Designing a minibinder against the ribonuclease P protein component

This site asks a binder to cover greasy side chains and satisfy exposed backbone groups on a β-strand, all within a rim of lysines and arginines. The target is the ribonuclease P protein component from Cytophagaceae, and the binder has 64 residues. All structures and outcomes here are computed predictions, with no experiment behind them.

Target: MDQRLRKTERLKSKKVIDQLFARNGKDILALFSYPLKVNALAGASTALPQVMVSVSKRNFKRAVDRNLLKRRLREAYRLHKEILLTNDQWPASIAIVYVAKDILPFADIEKKMKFMLKQLGKASNSASASITREE

Starting binder: NSEEEEKEIKFLIEAIKRLEEIKKLLKGNYTGIPLGRYKTKDYVYSFLIEKDGEPLIFRRAKEQ

Folding the sequences together gives this model.
Amino acid sequence: MDQRLRKTERLKSKKVIDQLFARNGKDILALFSYPLKVNALAGASTALPQVMVSVSKRNFKRAVDRNLLKRRLREAYRLHKEILLTNDQWPASIAIVYVAKDILPFADIEKKMKFMLKQLGKASNSASASITREE
Amino acid sequence: NSEEEEKEIKFLIEAIKRLEEIKKLLKGNYTGIPLGRYKTKDYVYSFLIEKDGEPLIFRRAKEQ
């Protein structure tokens, strides 16, 4: 598996980004496990996903800190995207949002990235596309 | 960075803390055990503890 994060894998389309963060988007799956929130266009793609990363300016006023975290997010995704891409299908577009107020170690970010990619793969390959259950 | 987004993130962080507390009470292996659903005006949230013990929250838009 090629572990490079190519330019074609970077999500840049404003229309698609707006869809990923739209309120009441019917085709948007959002997953959360601290420190990561992942929004994905639910779908059955086999092309390389387009991915963006986001770090809150409200939580991190210094650009150097936001850029450090963005690099850590991209590195963790690049190293482990195979977890998602070895499934039969996956979302075409993914946004990965860092929601912690502290700069967490790469190991913590990496552990949760692996977990979230696994969960995204499961959600994308369920016959009902449902993980929710009655309590 | 809307005020509404900040409220949601606070909610999600608190919910994860509760799931970690519940995890301490559970023993053995779990396979995506759903622990509950929370409905708002716009969304349905689902709370789980996965088989590796990691808490997870799903959010989907309401169909109506």

The first mutant is Leu56→Asn in the binder's third strand, where leucine lies against the target's Leu31, Phe115 and Gln119. In its presence, predicted binding appears diminished. Asn56 keeps only Phe115, and the binder's Glu50 loses Phe115 and Gln119. A polar amide probably suits this largely hydrophobic patch poorly.

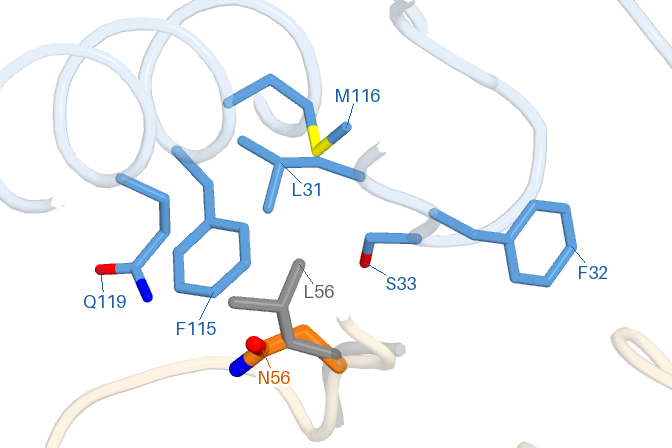
Leu56→Asn near the target's Leu31, Phe115 and Gln119, with the old side chain gray, the new one orange and target residues blue. In every panel, a dashed line is a polar contact in that particular model; only those that persist from model to model count as bonds in the text.

Glu4→Trp, in the first helix, comes with Phe58→Ile in the third strand. Glu4 forms a salt bridge with the target's Arg23, while Phe58 touches its Leu29, Leu31 and Ile131. This mutant is predicted to perform better than the running best, and both changes carry forward. Trp4 rests against Arg23, and Ile58 keeps only Leu31. Aromatic rings often pair well with arginine, but neither change can be credited alone.

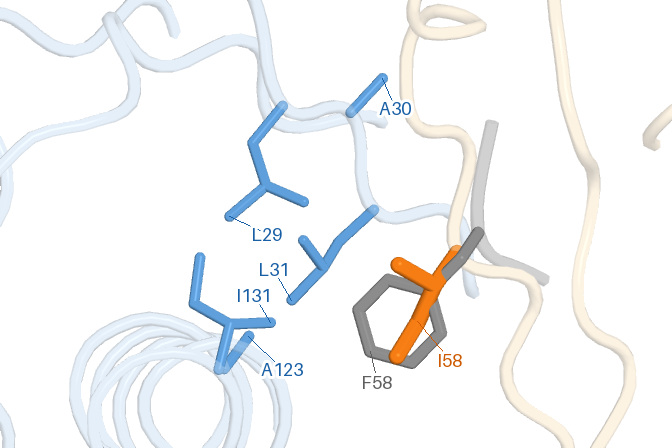
Phe58→Ile near the target's Leu29, Leu31 and Ile131.

Ala61→Tyr alters a third-strand residue that touches the target's Lys26. Edited this way, the binder is expected to bind far less strongly. No reliable bound arrangement emerges, so crowding by the large ring is only a guess.

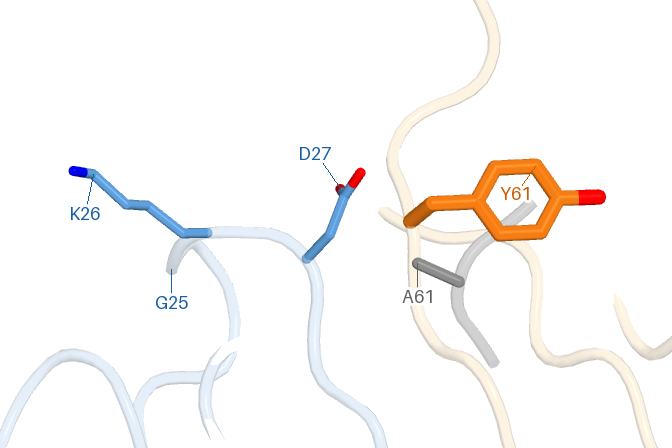
Ala61→Tyr near the target's Gly25, Lys26 and Asp27.

Arg59→Gln replaces a third-strand arginine that touches the target's Ala30, pairs with its backbone and sits near the like-charged Lys37. Once glutamine is in the sequence, predicted affinity is lower. The Ala30 contacts survive and the apparent repulsion is gone, so the contacts do not explain the loss.

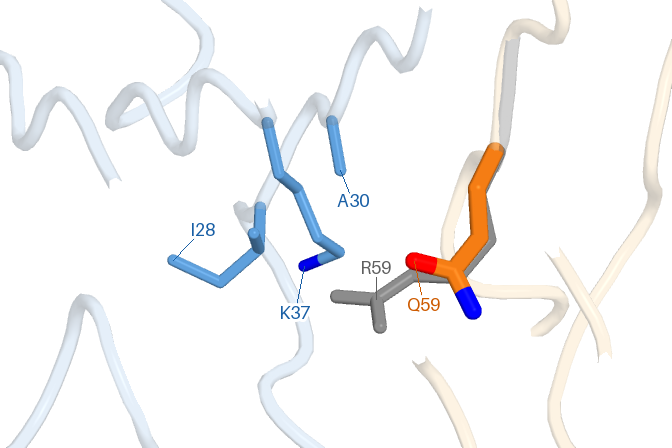
Arg59→Gln near the target's Ile28, Ala30 and Lys37.

Leu12→Pro and Ile57→Lys come together. From the helix, Leu12 touches the target's Phe32 and Lys37, while Ile57, in the third strand, lies on Phe32 and pairs with its backbone. The changes badly hurt predicted binding, and the binder cannot be placed with confidence. Proline may disrupt the helix, lysine may spoil hydrophobic packing, or both.

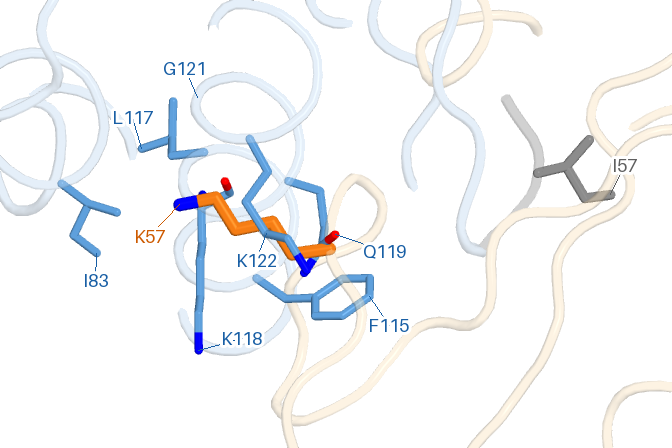
Ile57→Lys, with the mutant laid onto the earlier pose and the target's Phe115, Lys118, Gln119 and Lys122 drawn.

Ile9→Leu moves the branch point of a helix side chain that touches the target's Val99. With leucine present, modelled binding appears greatly enhanced, and the change is kept. Leu9 reaches the target's Phe32 as well as Val99. Its shape may fit better, and leucine also generally favors helices more than isoleucine does.

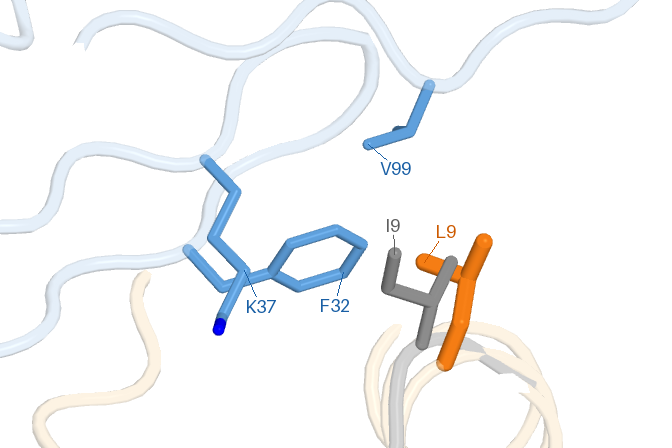
Ile9→Leu near the target's Phe32, Lys37 and Val99.

Ile13→Val is paired with Asp42→Leu. Ile13, in the helix, only grazes the target's Phe32, and Asp42, in a loop, has no lasting contact. The mutant is predicted to perform worse than the running best. Val13 still grazes Phe32, and Leu42 meets the target's Arg23 and Asn24. Losing an acid near arginine could be costly, though the two effects cannot be separated.

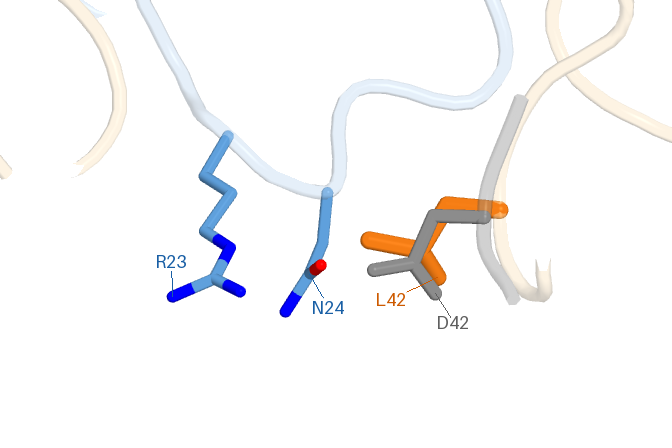
Asp42→Leu near the target's Arg23 and Asn24.

Arg60→Ser shortens a third-strand side chain that leans on the target's Leu29. So edited, the binder is expected to bind less strongly. Ser60 makes no persistent contact, which suggests that arginine's long stem supplies useful packing.

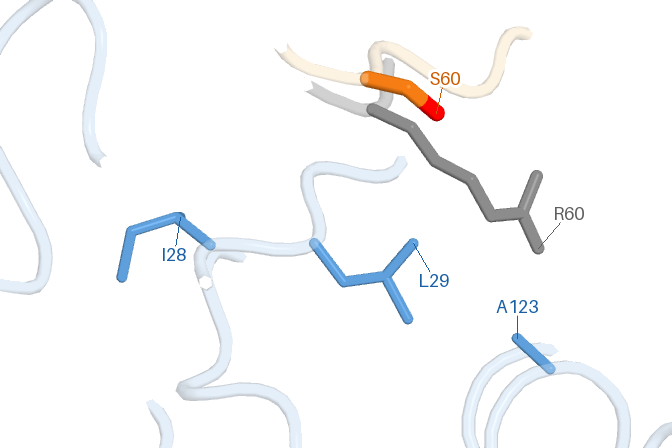
Arg60→Ser near the target's Ile28, Leu29 and Ala123.

Leu12→Trp enlarges the helix residue lying against the target's Phe32 and Lys37. Once it is in place, computed affinity is much lower. Trp12 additionally reaches the target's Ala30, but the binder's Glu8 loses its salt bridge to Lys37 and Leu9 leaves Phe32. The bulky ring seems to displace its neighbors.

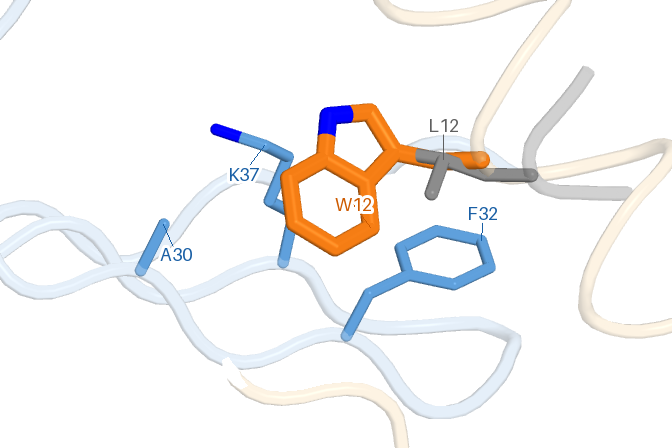
Leu12→Trp near the target's Ala30, Phe32 and Lys37.

Ile16→His sits further along the helix, where isoleucine touches the target's Phe32. The change helps predicted binding and joins the running best. His16 keeps Phe32, adds Ser33 and Tyr34, and hydrogen-bonds to the Tyr34 backbone, although the binder's Leu9 loses Phe32. The gain likely comes from a ring that can both pack and satisfy a polar group.

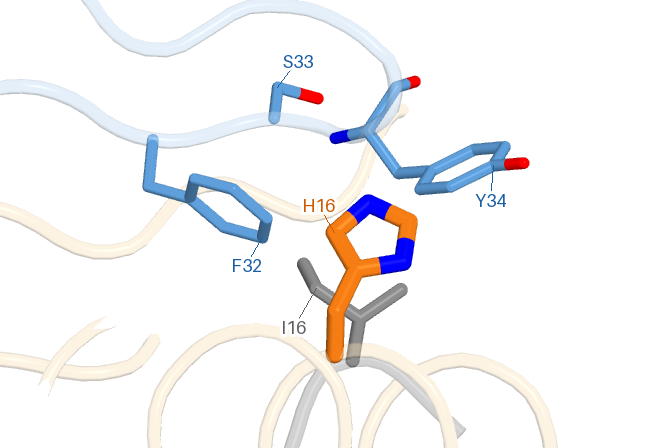
Ile16→His near the target's Phe32, Ser33 and Tyr34.

Leu12→Val comes with Ala61→Val. Leu12 touches the target's Phe32 and Lys37, and Ala61 its Lys26. In their presence, predicted binding appears sharply diminished. Val12 loses Lys37, while Val61 retains Lys26. Valine may be too short at 12 or too bulky at 61, and the pair leaves that open.

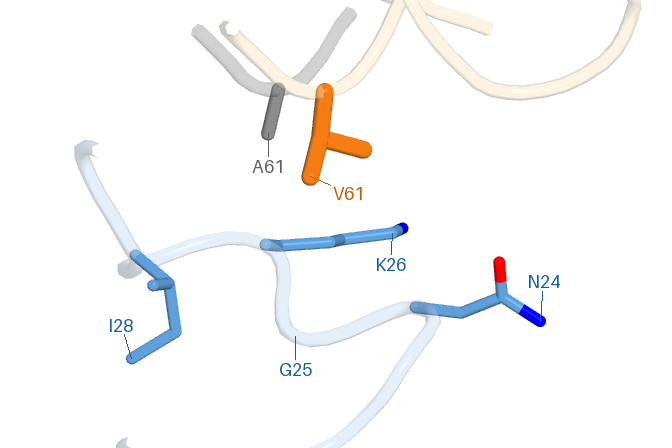
Ala61→Val near the target's Asn24, Lys26 and Ile28.

Glu54→Gln neutralizes a third-strand residue that forms a salt bridge with the target's Lys112 and touches Phe115. In the prediction, this mutant performs on par with the running best, and it is not kept. Gln54 retains Phe115 and hydrogen-bonds to Lys112, apparently an adequate substitute for the charge pair.

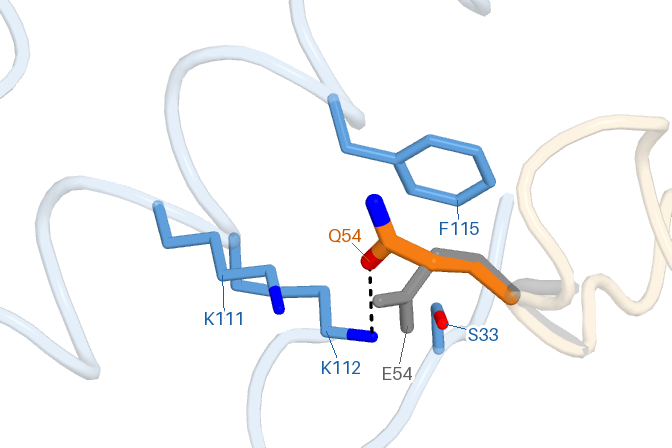
Glu54→Gln near the target's Lys111, Lys112 and Phe115.

Ile13→Thr is combined with Gln64→His. Ile13 brushes the target's Phe32, and the terminal Gln64 touches its Lys26. With these changes, the binder is expected to bind about as strongly, and neither is adopted. Thr13 still brushes Phe32 and His64 lets go of Lys26, suggesting that both contacts are peripheral.

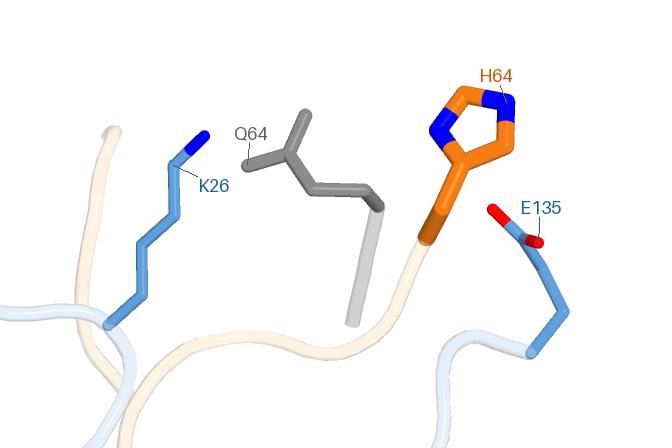
Gln64→His with the target's Lys26 and Glu135.

Glu50→Asn alters a second-strand residue that touches the target's Phe115, hydrogen-bonds to Gln119 and forms a salt bridge with Lys122. Once asparagine is there, predicted affinity is essentially unchanged, and Glu50 stays. Asn50 keeps only Phe115, so the polar links may add little, perhaps because water competes for them.

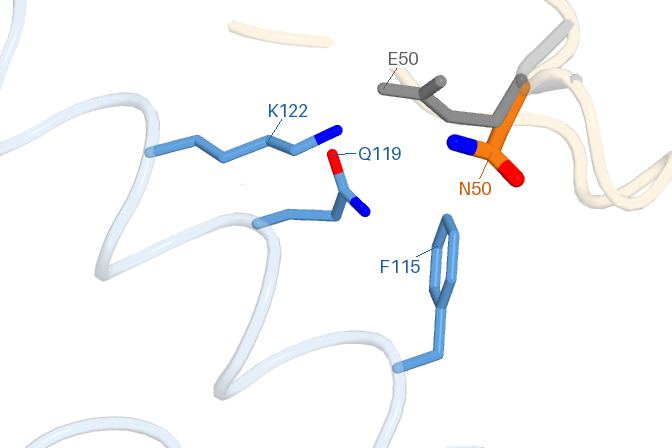
Glu50→Asn near the target's Phe115, Gln119 and Lys122.

Arg60→Ile returns to the strand position resting on the target's Leu29. The change severely hurts predicted binding, leaving no trustworthy bound structure to inspect. Together with serine, it suggests that arginine's reach or charge matters, and that hydrophobicity alone is insufficient.

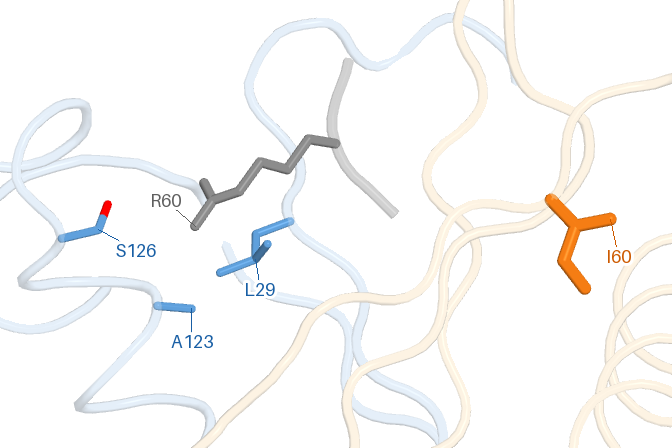
Arg60→Ile, with the mutant laid onto the earlier pose near the target's Leu29, Ala123 and Ser126.

Asp52→Glu lengthens a loop residue that touches the target's Phe115. In its presence, modelled binding appears greatly diminished. Glu52 has no stable partner, the binder shifts, and its Glu50 also loses Phe115. Since the charge is the same, the loop probably depends on aspartate's shorter geometry.

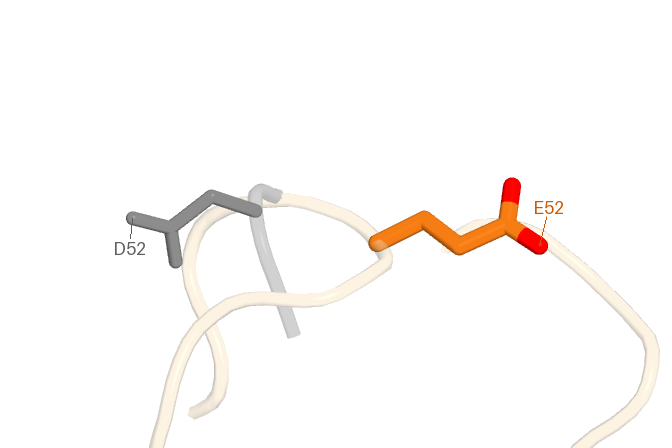
Asp52→Glu, with the old binder laid onto the new pose.

Glu8→Gln neutralizes the helix residue salt-bridged to the target's Lys37. This mutant is predicted to perform far worse than the running best. Gln8 holds no target contact, and the binder's Glu5 and Tyr43 lose their packing against the target's Phe21 and Arg23, respectively. The charge pair plausibly helps position the helix.

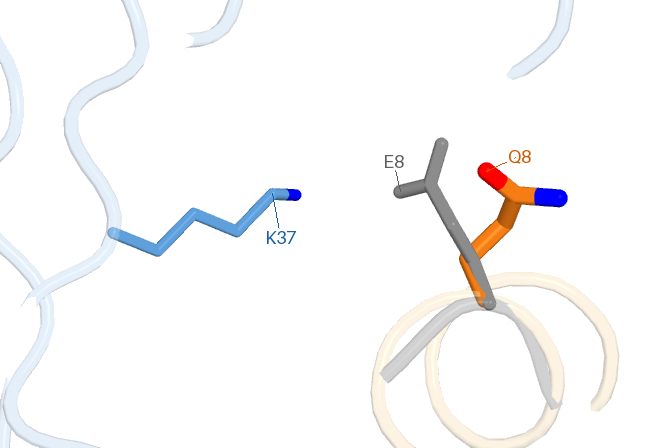
Glu8→Gln near the target's Lys37.

Glu54→Ile and Pro55→Met alter third-strand neighbors. Glu54 contacts the target's Lys112 and Phe115, and the Pro55 backbone hydrogen-bonds to its Ser33. Edited this way, the binder is expected to bind much less strongly. It shifts, with Ile54 taking over the Ser33 bond and Met55 settling against the target's Leu31, Phe115, Met116 and Gln119. The strand seems to slip by one residue, and the binder's Glu8 loses Lys37, which may outweigh the new packing. Neither change can be blamed alone.

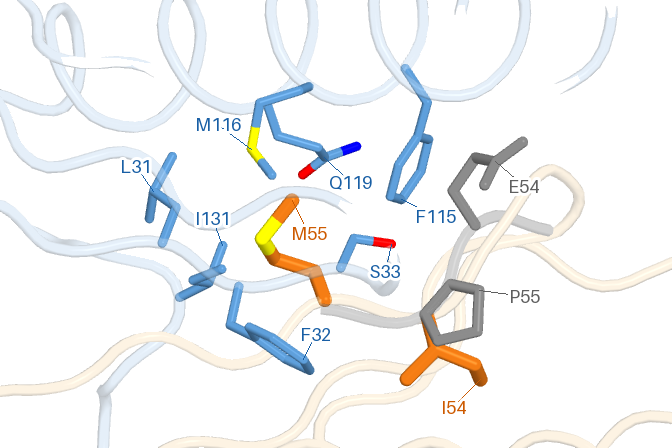
Glu54→Ile and Pro55→Met, with the old binder laid onto the new pose near the target's Leu31, Ser33 and Phe115.

The best design overall carries Glu4→Trp, Ile9→Leu, Ile16→His and Phe58→Ile. It is predicted to bind far better than the start, with a confidently modelled interface.

Final binder: NSEWEEKELKFLIEAHKRLEEIKKLLKGNYTGIPLGRYKTKDYVYSFLIEKDGEPLIIRRAKEQ

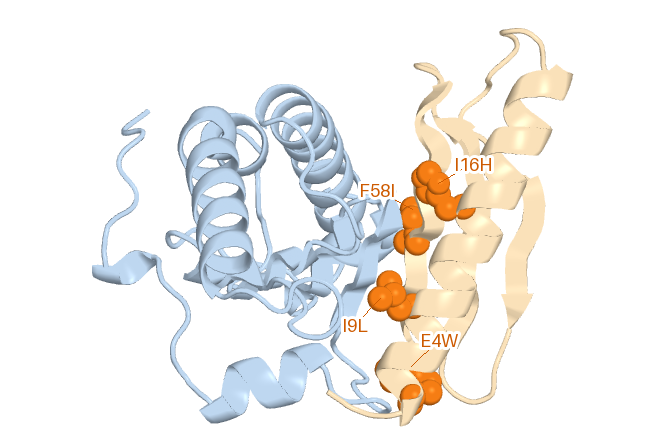
The final complex, with the target pale blue, the binder pale orange and side chains that differ from the start as orange spheres.

The predictions favor a binder whose third strand pairs with the target's Ala30 and Phe32 backbone through positions 57 and 59, while its helix covers the surface around Phe32. On that helix they favor an acid at 8 for the target's Lys37, leucines at 9 and 12, and a histidine at 16 that both packs and hydrogen-bonds. Elsewhere in the binder they prefer a short aspartate at 52, a hydrophobic leucine at 56, arginines at 59 and 60, and a small residue at 61. Trp4 and Ile58 are supported only as a pair, and the polar replacements tried at 13, 50, 54 and 64 look tolerable. The predictions argue against resizing Leu12, neutralizing Glu8, putting a large ring at 61, or gaining hydrophobic contact at the cost of the strand's alignment.